Tuning a minibinder against a Bacteroidota mechanosensitive ion channel family protein

The target is a mechanosensitive ion channel family protein from Bacteroidota, possibly a single domain of it, with the sequence: MSIEKARKVAIDTMLTHPLILKTPAPEVNVLKVGDGMVTLAIRPYCAQENYWDVYFQIQEAIKSAFDSNGIAGPVPHRVLISKPA

The starting minibinder is: SIKHLPYDPVLLIPGKGGGGFSEEEEKAAKEAQEAAMRAWLKELAEKNGLDPSEVDDMNLDELREYWQKNKKKLKVDDEPVYINMKVIMPLQ

Backbone model:
């Protein structure tokens, strides 16, 4: 898995989100790498009135985008064959 | 300066061989989000002359709905704010 791919996908996701500002530009920083894990800081900017909409929507959008791009992949084998609609 | 709320969301991305988040982790995250949103809405209600106790008994879904209904009445500064979301994921 590439940290650079994850950063690119996250940035693109934020830039295409209707409530996330392009200026200031959204940021992705690597906070920690270790113990087989990486921690990213993902920082969207938005108008204050949209804060909680972005708060919840960005979590869903990032998870969905990472799944679609094969980042942080798969679950146990049994779960892979039981896909809900 | 750009405002930052007191709670940052944490997104855990499940890894190879993992089944996802535990029920305890999901519950704790939801309760933390609930507490953060309630505290912010209470402060904002006080500043706008509304009754801050209205949100005391609301769960996360009710808090989100309350915000949607009242966000035009709950005036805030027009300066941008940011969210600092942590995403924790496995290396492979």
């Amino acid at each position: 898995m590439s940290i650079e791919k994850a950063r690119k996908v996250a940035i693109d996701t934020m830039l295409t989100h209707p409530l996330i500002l392009k200026t200031p530009a959204p940021e992705v920083n690597v906070l920690k790498v270790g113990d087989g894990m990486v921690t990213l800081a993902i920082r969207p900017y938005c108008a204050q009135e949209n804060y909680w909409d972005v708060y919840f929507q960005i979590q869903e959008a990032i998870k969905s985008a990472f799944d679609s791009n094969g980042i942080a992949g798969p679950v146990p084998h049994r779960v892979l064959i039981s896909k809900p609609a | 300066s750009i405002k930052h709320l007191p709670y940052d969301p944490v997104l855990l991305i499940p890894g190879k061989g993992g089944g996802g988040f535990s029920e305890e982790e999901e519950k704790a995250a939801k309760e933390a989000q609930e507490a953060a949103m309630r505290a912010w809405l209470k402060e904002l209600a006080e500043k706008n002359g509304l009754d801050p106790s209205e949100v005391d008994d609301m769960n996360l879904d009710e808090l989100r709905e309350y915000w949607q209904k009242n966000k035009k009445k709950l005036k805030v500064d027009d300066e941008p704010v940011y969210i600092n979301m942590k995403v924790i994921m496995p290396l492979q």

All structures here, and all verdicts on whether a change strengthens, weakens or preserves binding, are computed rather than measured.

The first candidate is Q33E, in the binder's first helix, where the glutamine lies against target Y55. It scores level with the starting design, which remains the reference. The glutamate keeps that contact and adds a hydrogen bond to Y55, but the bond brings no evident gain, perhaps because burying part of a charge has its own cost.

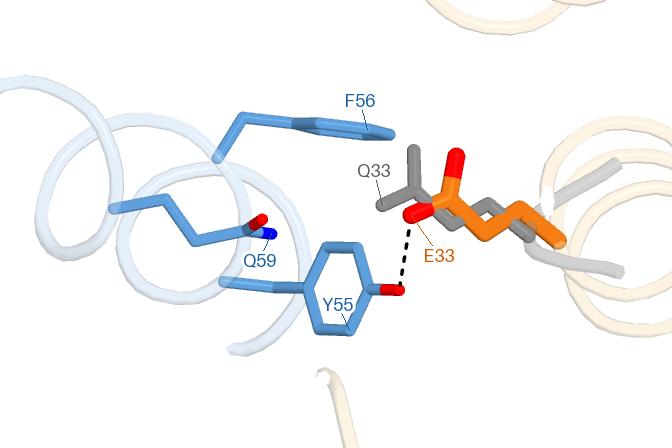
Q33E beside target Y55, F56 and Q59, with the old side chain in gray, the new one in orange and target residues in blue. Only one of the repeated predictions is pictured each time, with dashes for its possible hydrogen bonds; the text follows the consensus of the predictions, so the two can differ.

In the binder's third helix, R64 rests on target F56, and R64F makes it aromatic. The ranking hardly moves. The phenylalanine meets target W52 and D53 instead of F56, while binder Q68 loses its hydrogen bond to D53, so this looks like an even trade.

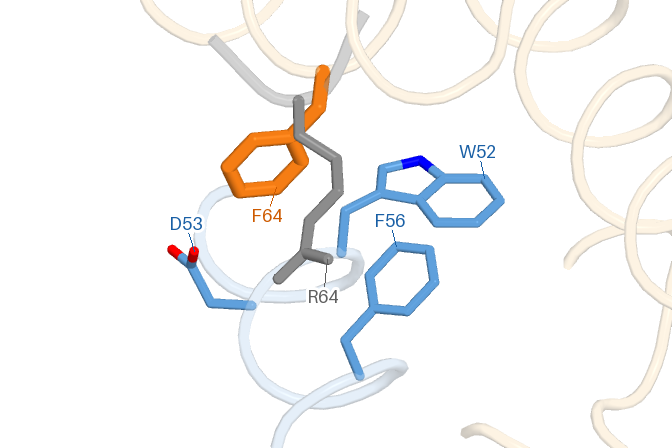
R64F with target W52, D53 and F56.

Further along that helix, K71 forms a salt bridge with target D53. The replacement K71I performs on a par with the reference. The isoleucine gives up the bridge and leans on target E49, and binder W67 gains contact with target W52. The ion pair seems dispensable, as solvent-exposed ones often are.

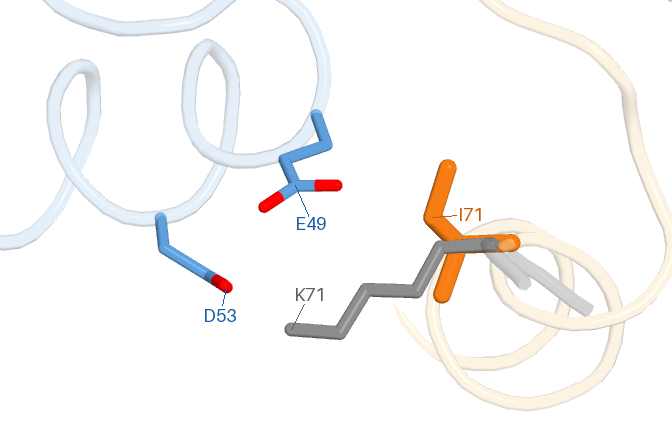
K71I with target E49 and D53.

R64V puts a short, branched side chain in place of the arginine lying on target F56. This candidate ties with the reference. Valine still reaches F56, which suggests that neither the arginine's length nor its charge is needed here.

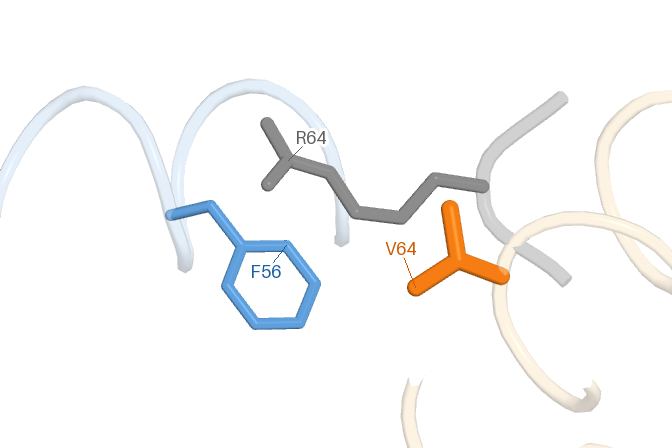
R64V with target F56.

Binder W40, in the first helix, sits against target W52. With W40H the design scores far above the reference and takes its place. The histidine keeps the contact and adds a hydrogen bond to W52. Elsewhere, binder Y7 gains contact with W52 and a backbone hydrogen bond to target Y55, and binder F21 meets target M37. A smaller, polar ring plausibly complements W52 better and lets neighboring parts of the binder settle against the target.

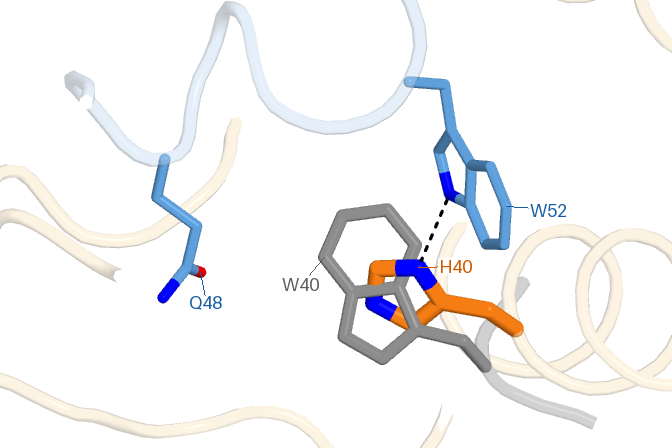
W40H with target Q48 and W52.

On the binder's second strand, Y82 lies across target R43 and Y45. Enlarging the ring with Y82W leaves the ranking essentially unchanged. Tryptophan covers the same residues, although binder N84 loses a hydrogen bond to R43. The extra aromatic surface apparently finds little more to do.

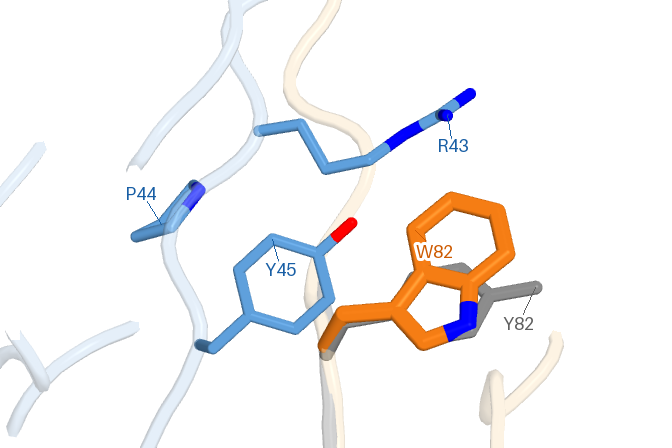
Y82W with target R43, P44 and Y45.

A36S alters a first-helix alanine that only grazes target W52. The candidate outperforms the reference in silico and succeeds it, now carrying both S36 and H40. The serine is just as marginal to W52, and no new contact explains the gain. A small polar group may simply suit this spot better.

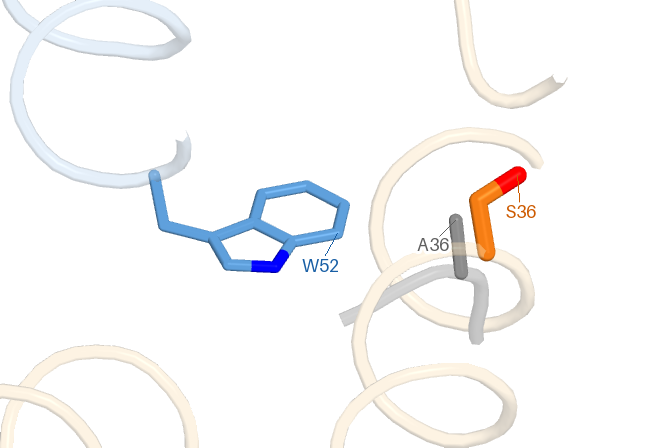
A36S with target W52.

Binder I83, just past the second strand, nestles among target P44, Y51, V54 and Y55 and makes a backbone hydrogen bond with P44. I83F ranks lower than the reference. The ring reaches as far as target I58, but the bond to P44 is lost, as is the one from binder Y7 to Y55. The likely trouble is that the bulkier side chain pushes the backbone out of position.

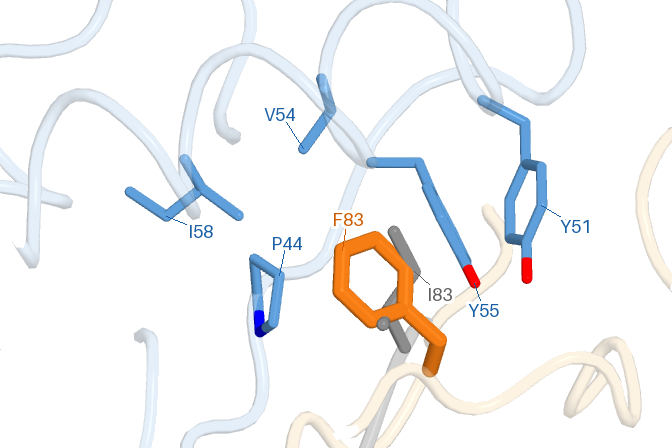
I83F with target P44, Y51, V54, Y55 and I58.

I83L swaps the same isoleucine, in its pocket between target P44, Y51, V54 and Y55, for an isomer. It scores about even with the reference, and isoleucine stays. Leucine loses touch with V54 but preserves the backbone bond to P44, so the pocket seems to accept a different shape of the same volume.

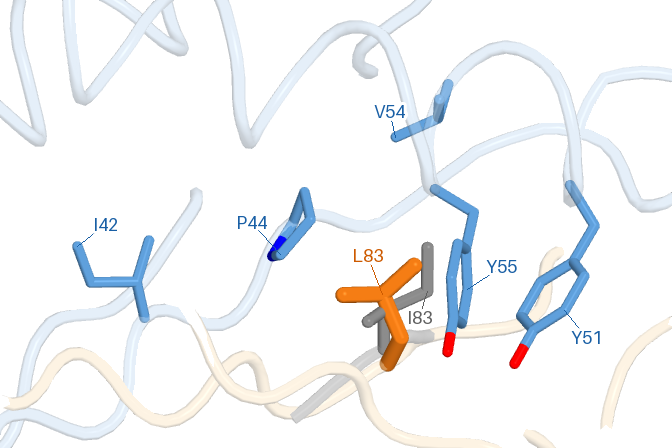
I83L with target I42, P44, Y51, V54 and Y55.

In the loop leading to the binder's second strand, V76 contacts target Q48 and E49. V76N makes no appreciable difference to the ranking. The asparagine only brushes Q48, which suggests that the valine's contacts contribute little.

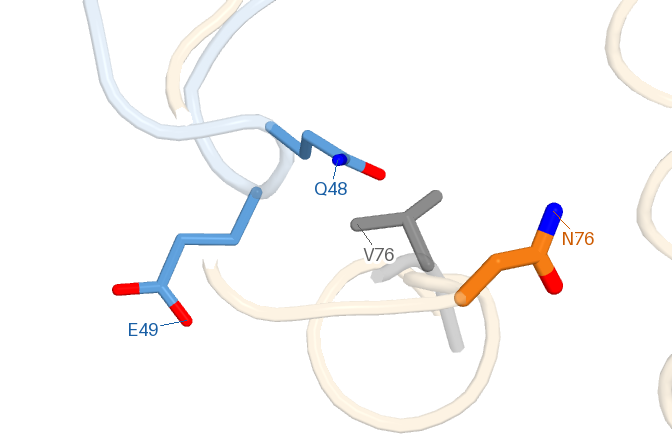
V76N with target Q48 and E49.

Y82H replaces the binder tyrosine that spans target R43 and Y45. This candidate scores below the reference. Histidine touches both residues, and binder P9 loses contact with target Q59. Since tryptophan is tolerated, my inference is that the site needs a broad aromatic face, and that the smaller, more polar imidazole covers it less well.

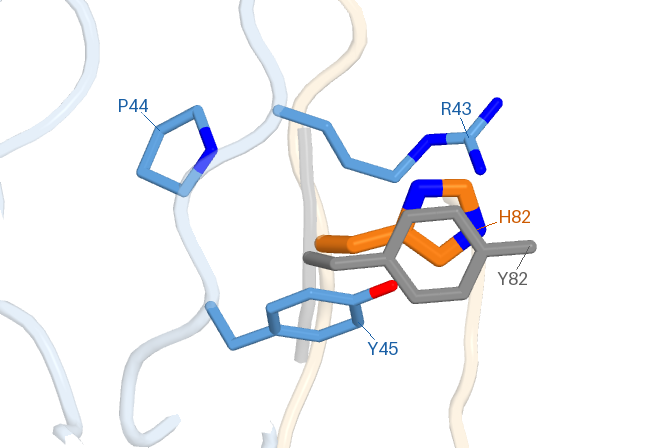
Y82H with target R43, P44 and Y45.

Y7, in the binder's N-terminal loop, lies against target Y51 and W52 and hydrogen-bonds through its backbone to target Y55. Removing its side chain with Y7G gives a design that underperforms in silico. Glycine keeps only a glancing contact with Y55. The aromatic packing is gone, and a more flexible loop probably holds the backbone bond less readily.

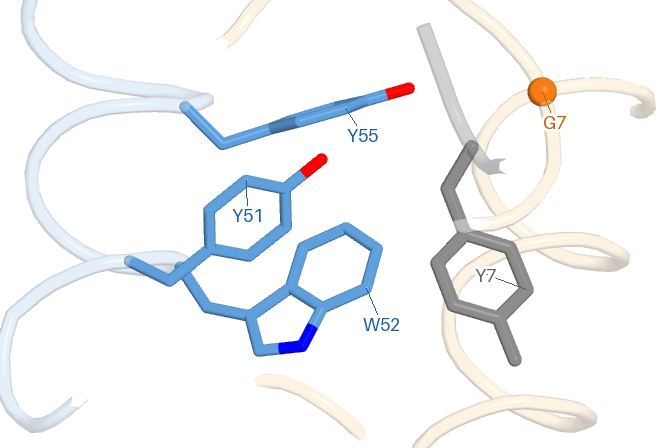
Y7G with target Y51, W52 and Y55.

In the current reference, binder R64 both rests on target F56 and forms a salt bridge with target E60. R64K ranks alongside it. Lysine keeps the F56 contact without the bridge. Together with the phenylalanine and valine results, this marks position 64 as permissive.

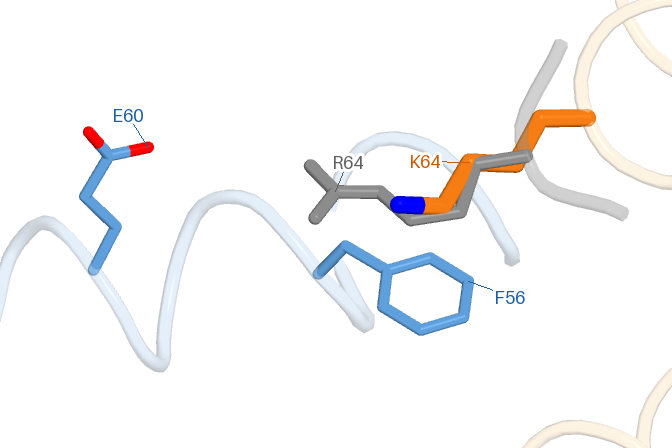
R64K with target F56 and E60.

K16E reverses the charge of a binder loop residue that skims target G73, P74 and V75. The outcome is a draw, and lysine is retained. The glutamate's backbone hydrogen-bonds with that of G73, an interaction that needs no particular side chain. Charge seems to matter little beside this uncharged stretch.

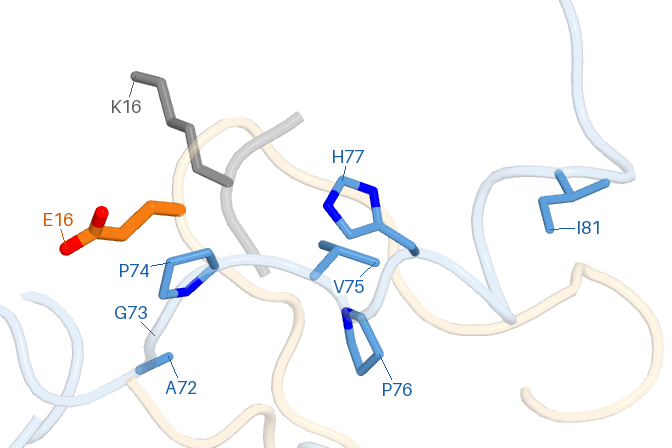
K16E with the target segment from A72 to H77.

On the binder's first strand, I13 sits against target F66. The I13H candidate ranks lower than the reference. Histidine still touches F66 and adds hydrogen bonds to target D67 and the backbone of target I71, while binder F21 and P90 both lose contact with target M37. The new polar bonds probably fail to make up for removing an aliphatic group from a hydrophobic patch.

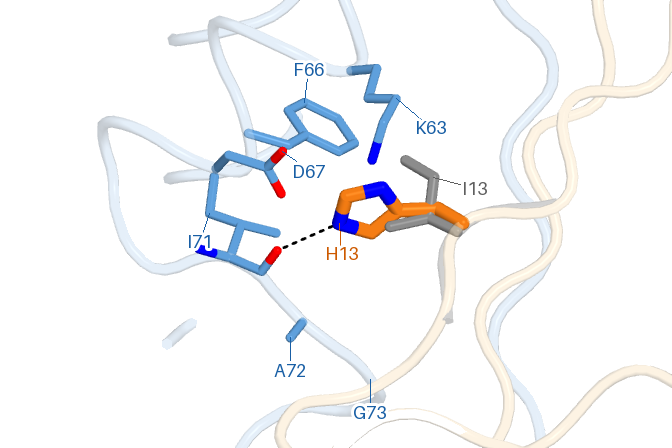
I13H with target F66, D67 and I71.

Binder M89, on the third strand, pairs its backbone with target V38 and extends its side chain among target V38, L40, F66 and I71. M89L scores below the reference. Leucine keeps the backbone bond and the V38 and F66 contacts, but no longer reaches L40 or I71, and binder Y7 loses its hold on target Y51 and Y55. Methionine's long, flexible chain seems to fill this pocket in a way the branched leucine cannot.

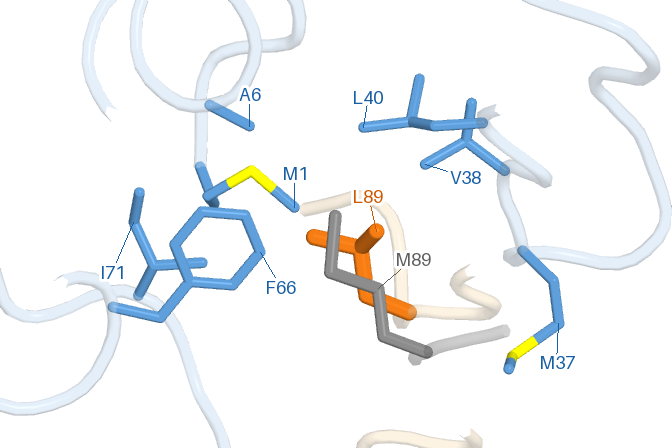
M89L with target V38, L40, F66 and I71.

P80, on the binder's second strand, makes only faint contact with target L21, C46 and A47. P80E outperforms the reference in silico and is carried forward with S36 and H40. The glutamate now lies against L21, presumably through its methylene groups, while binder W67 loses contact with target E49. Besides the added reach, relief from proline's backbone constraints may help in a strand.

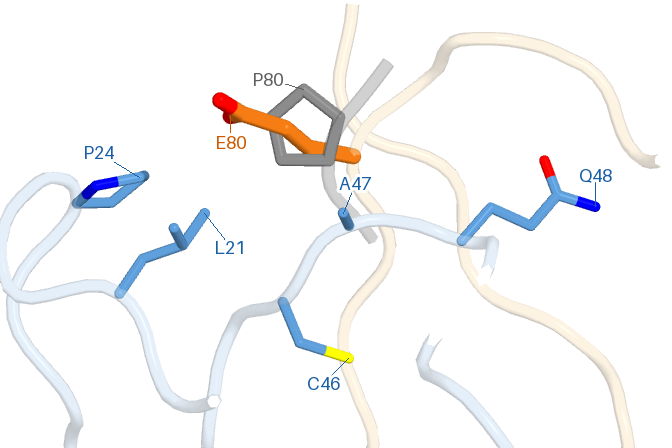
P80E with target L21, C46 and A47.

Near the binder's C-terminus, L91 contacts target M1, I3 and V38 and makes a backbone hydrogen bond with target G36. L91Y is indistinguishable from the reference in rank and is not kept. Tyrosine preserves the bond and the M1 and V38 contacts, exchanging I3 for target V33 and M37. This end of the interface appears to have room for either large side chain.

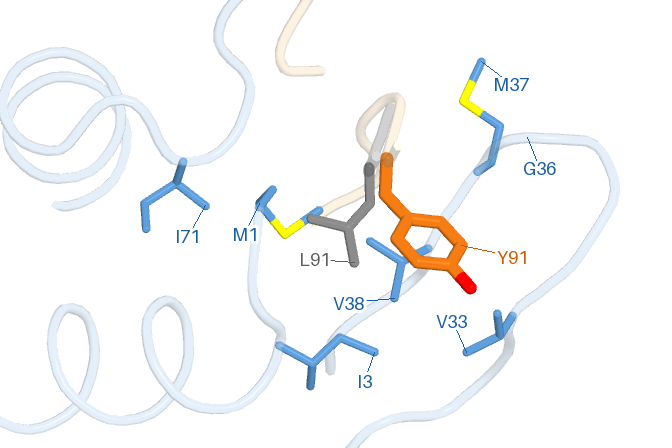
L91Y with target M1, I3, V33, G36, M37 and V38.

I83V trims a single carbon from the binder isoleucine seated among target P44, Y51, V54 and Y55. The candidate scores far below the reference. Valine retains those neighbors and the backbone bond to P44, but the binder moves on the target, and binder Y7 comes away from target Y51 and W52. The local contacts alone do not explain so large a drop. With leucine tolerated and phenylalanine unfavorable, a reasonable reading is that side-chain volume here sets how the whole binder sits.

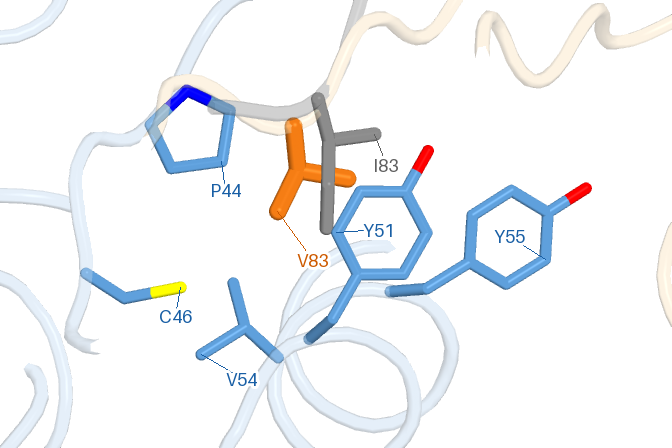
I83V with target P44, Y51, V54 and Y55.

The best design overall carries A36S, W40H and P80E. It ranks far higher than the starting design, and its interface is predicted with confidence. Its sequence is: SIKHLPYDPVLLIPGKGGGGFSEEEEKAAKEAQEASMRAHLKELAEKNGLDPSEVDDMNLDELREYWQKNKKKLKVDDEEVYINMKVIMPLQ

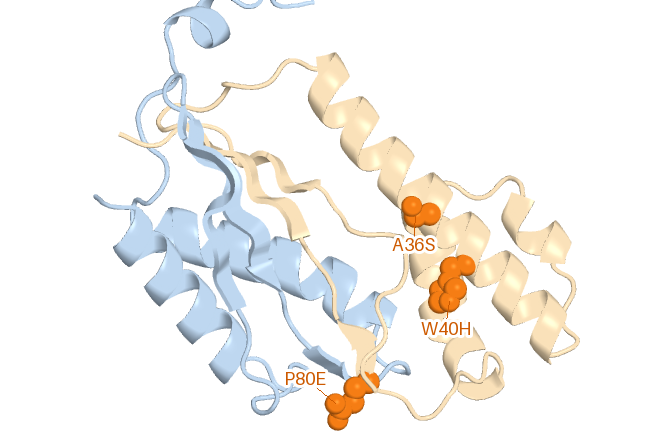
The whole final complex, with the target in pale blue, the binder in pale orange and the side chains that differ from the start as orange spheres.

What the predictions favor against this target is a binder that runs an extended chain along the target's strand edge and fits closely sized side chains into the hydrophobic sites beside it. Binder positions 81, 83, 85, 87, 89 and 91 make backbone hydrogen bonds with target C46, P44, I42, L40, V38 and G36, respectively. Among those varied, position 83 is best served by isoleucine or leucine and position 89 by methionine, while 91 accepts leucine or tyrosine. Position 82 favors tyrosine or tryptophan over target R43 and Y45, and position 80 favors glutamate over proline beside target L21.

On the target's helix, the models prefer the binder's Y7 against Y51 and W52, histidine rather than tryptophan at binder position 40 next to W52, serine at nearby 36, and isoleucine at 13 against F66. Binder positions 16, 33, 64, 71 and 76 tolerate the replacements tried, and the salt bridges from 64 and 71 appear optional. The predictions argue against shrinking or enlarging position 83, leucine at 89, glycine at 7, and histidine at 13 or 82. An added hydrogen bond alone is no assurance of better predicted binding, especially when it costs a well-fitted hydrophobic side chain.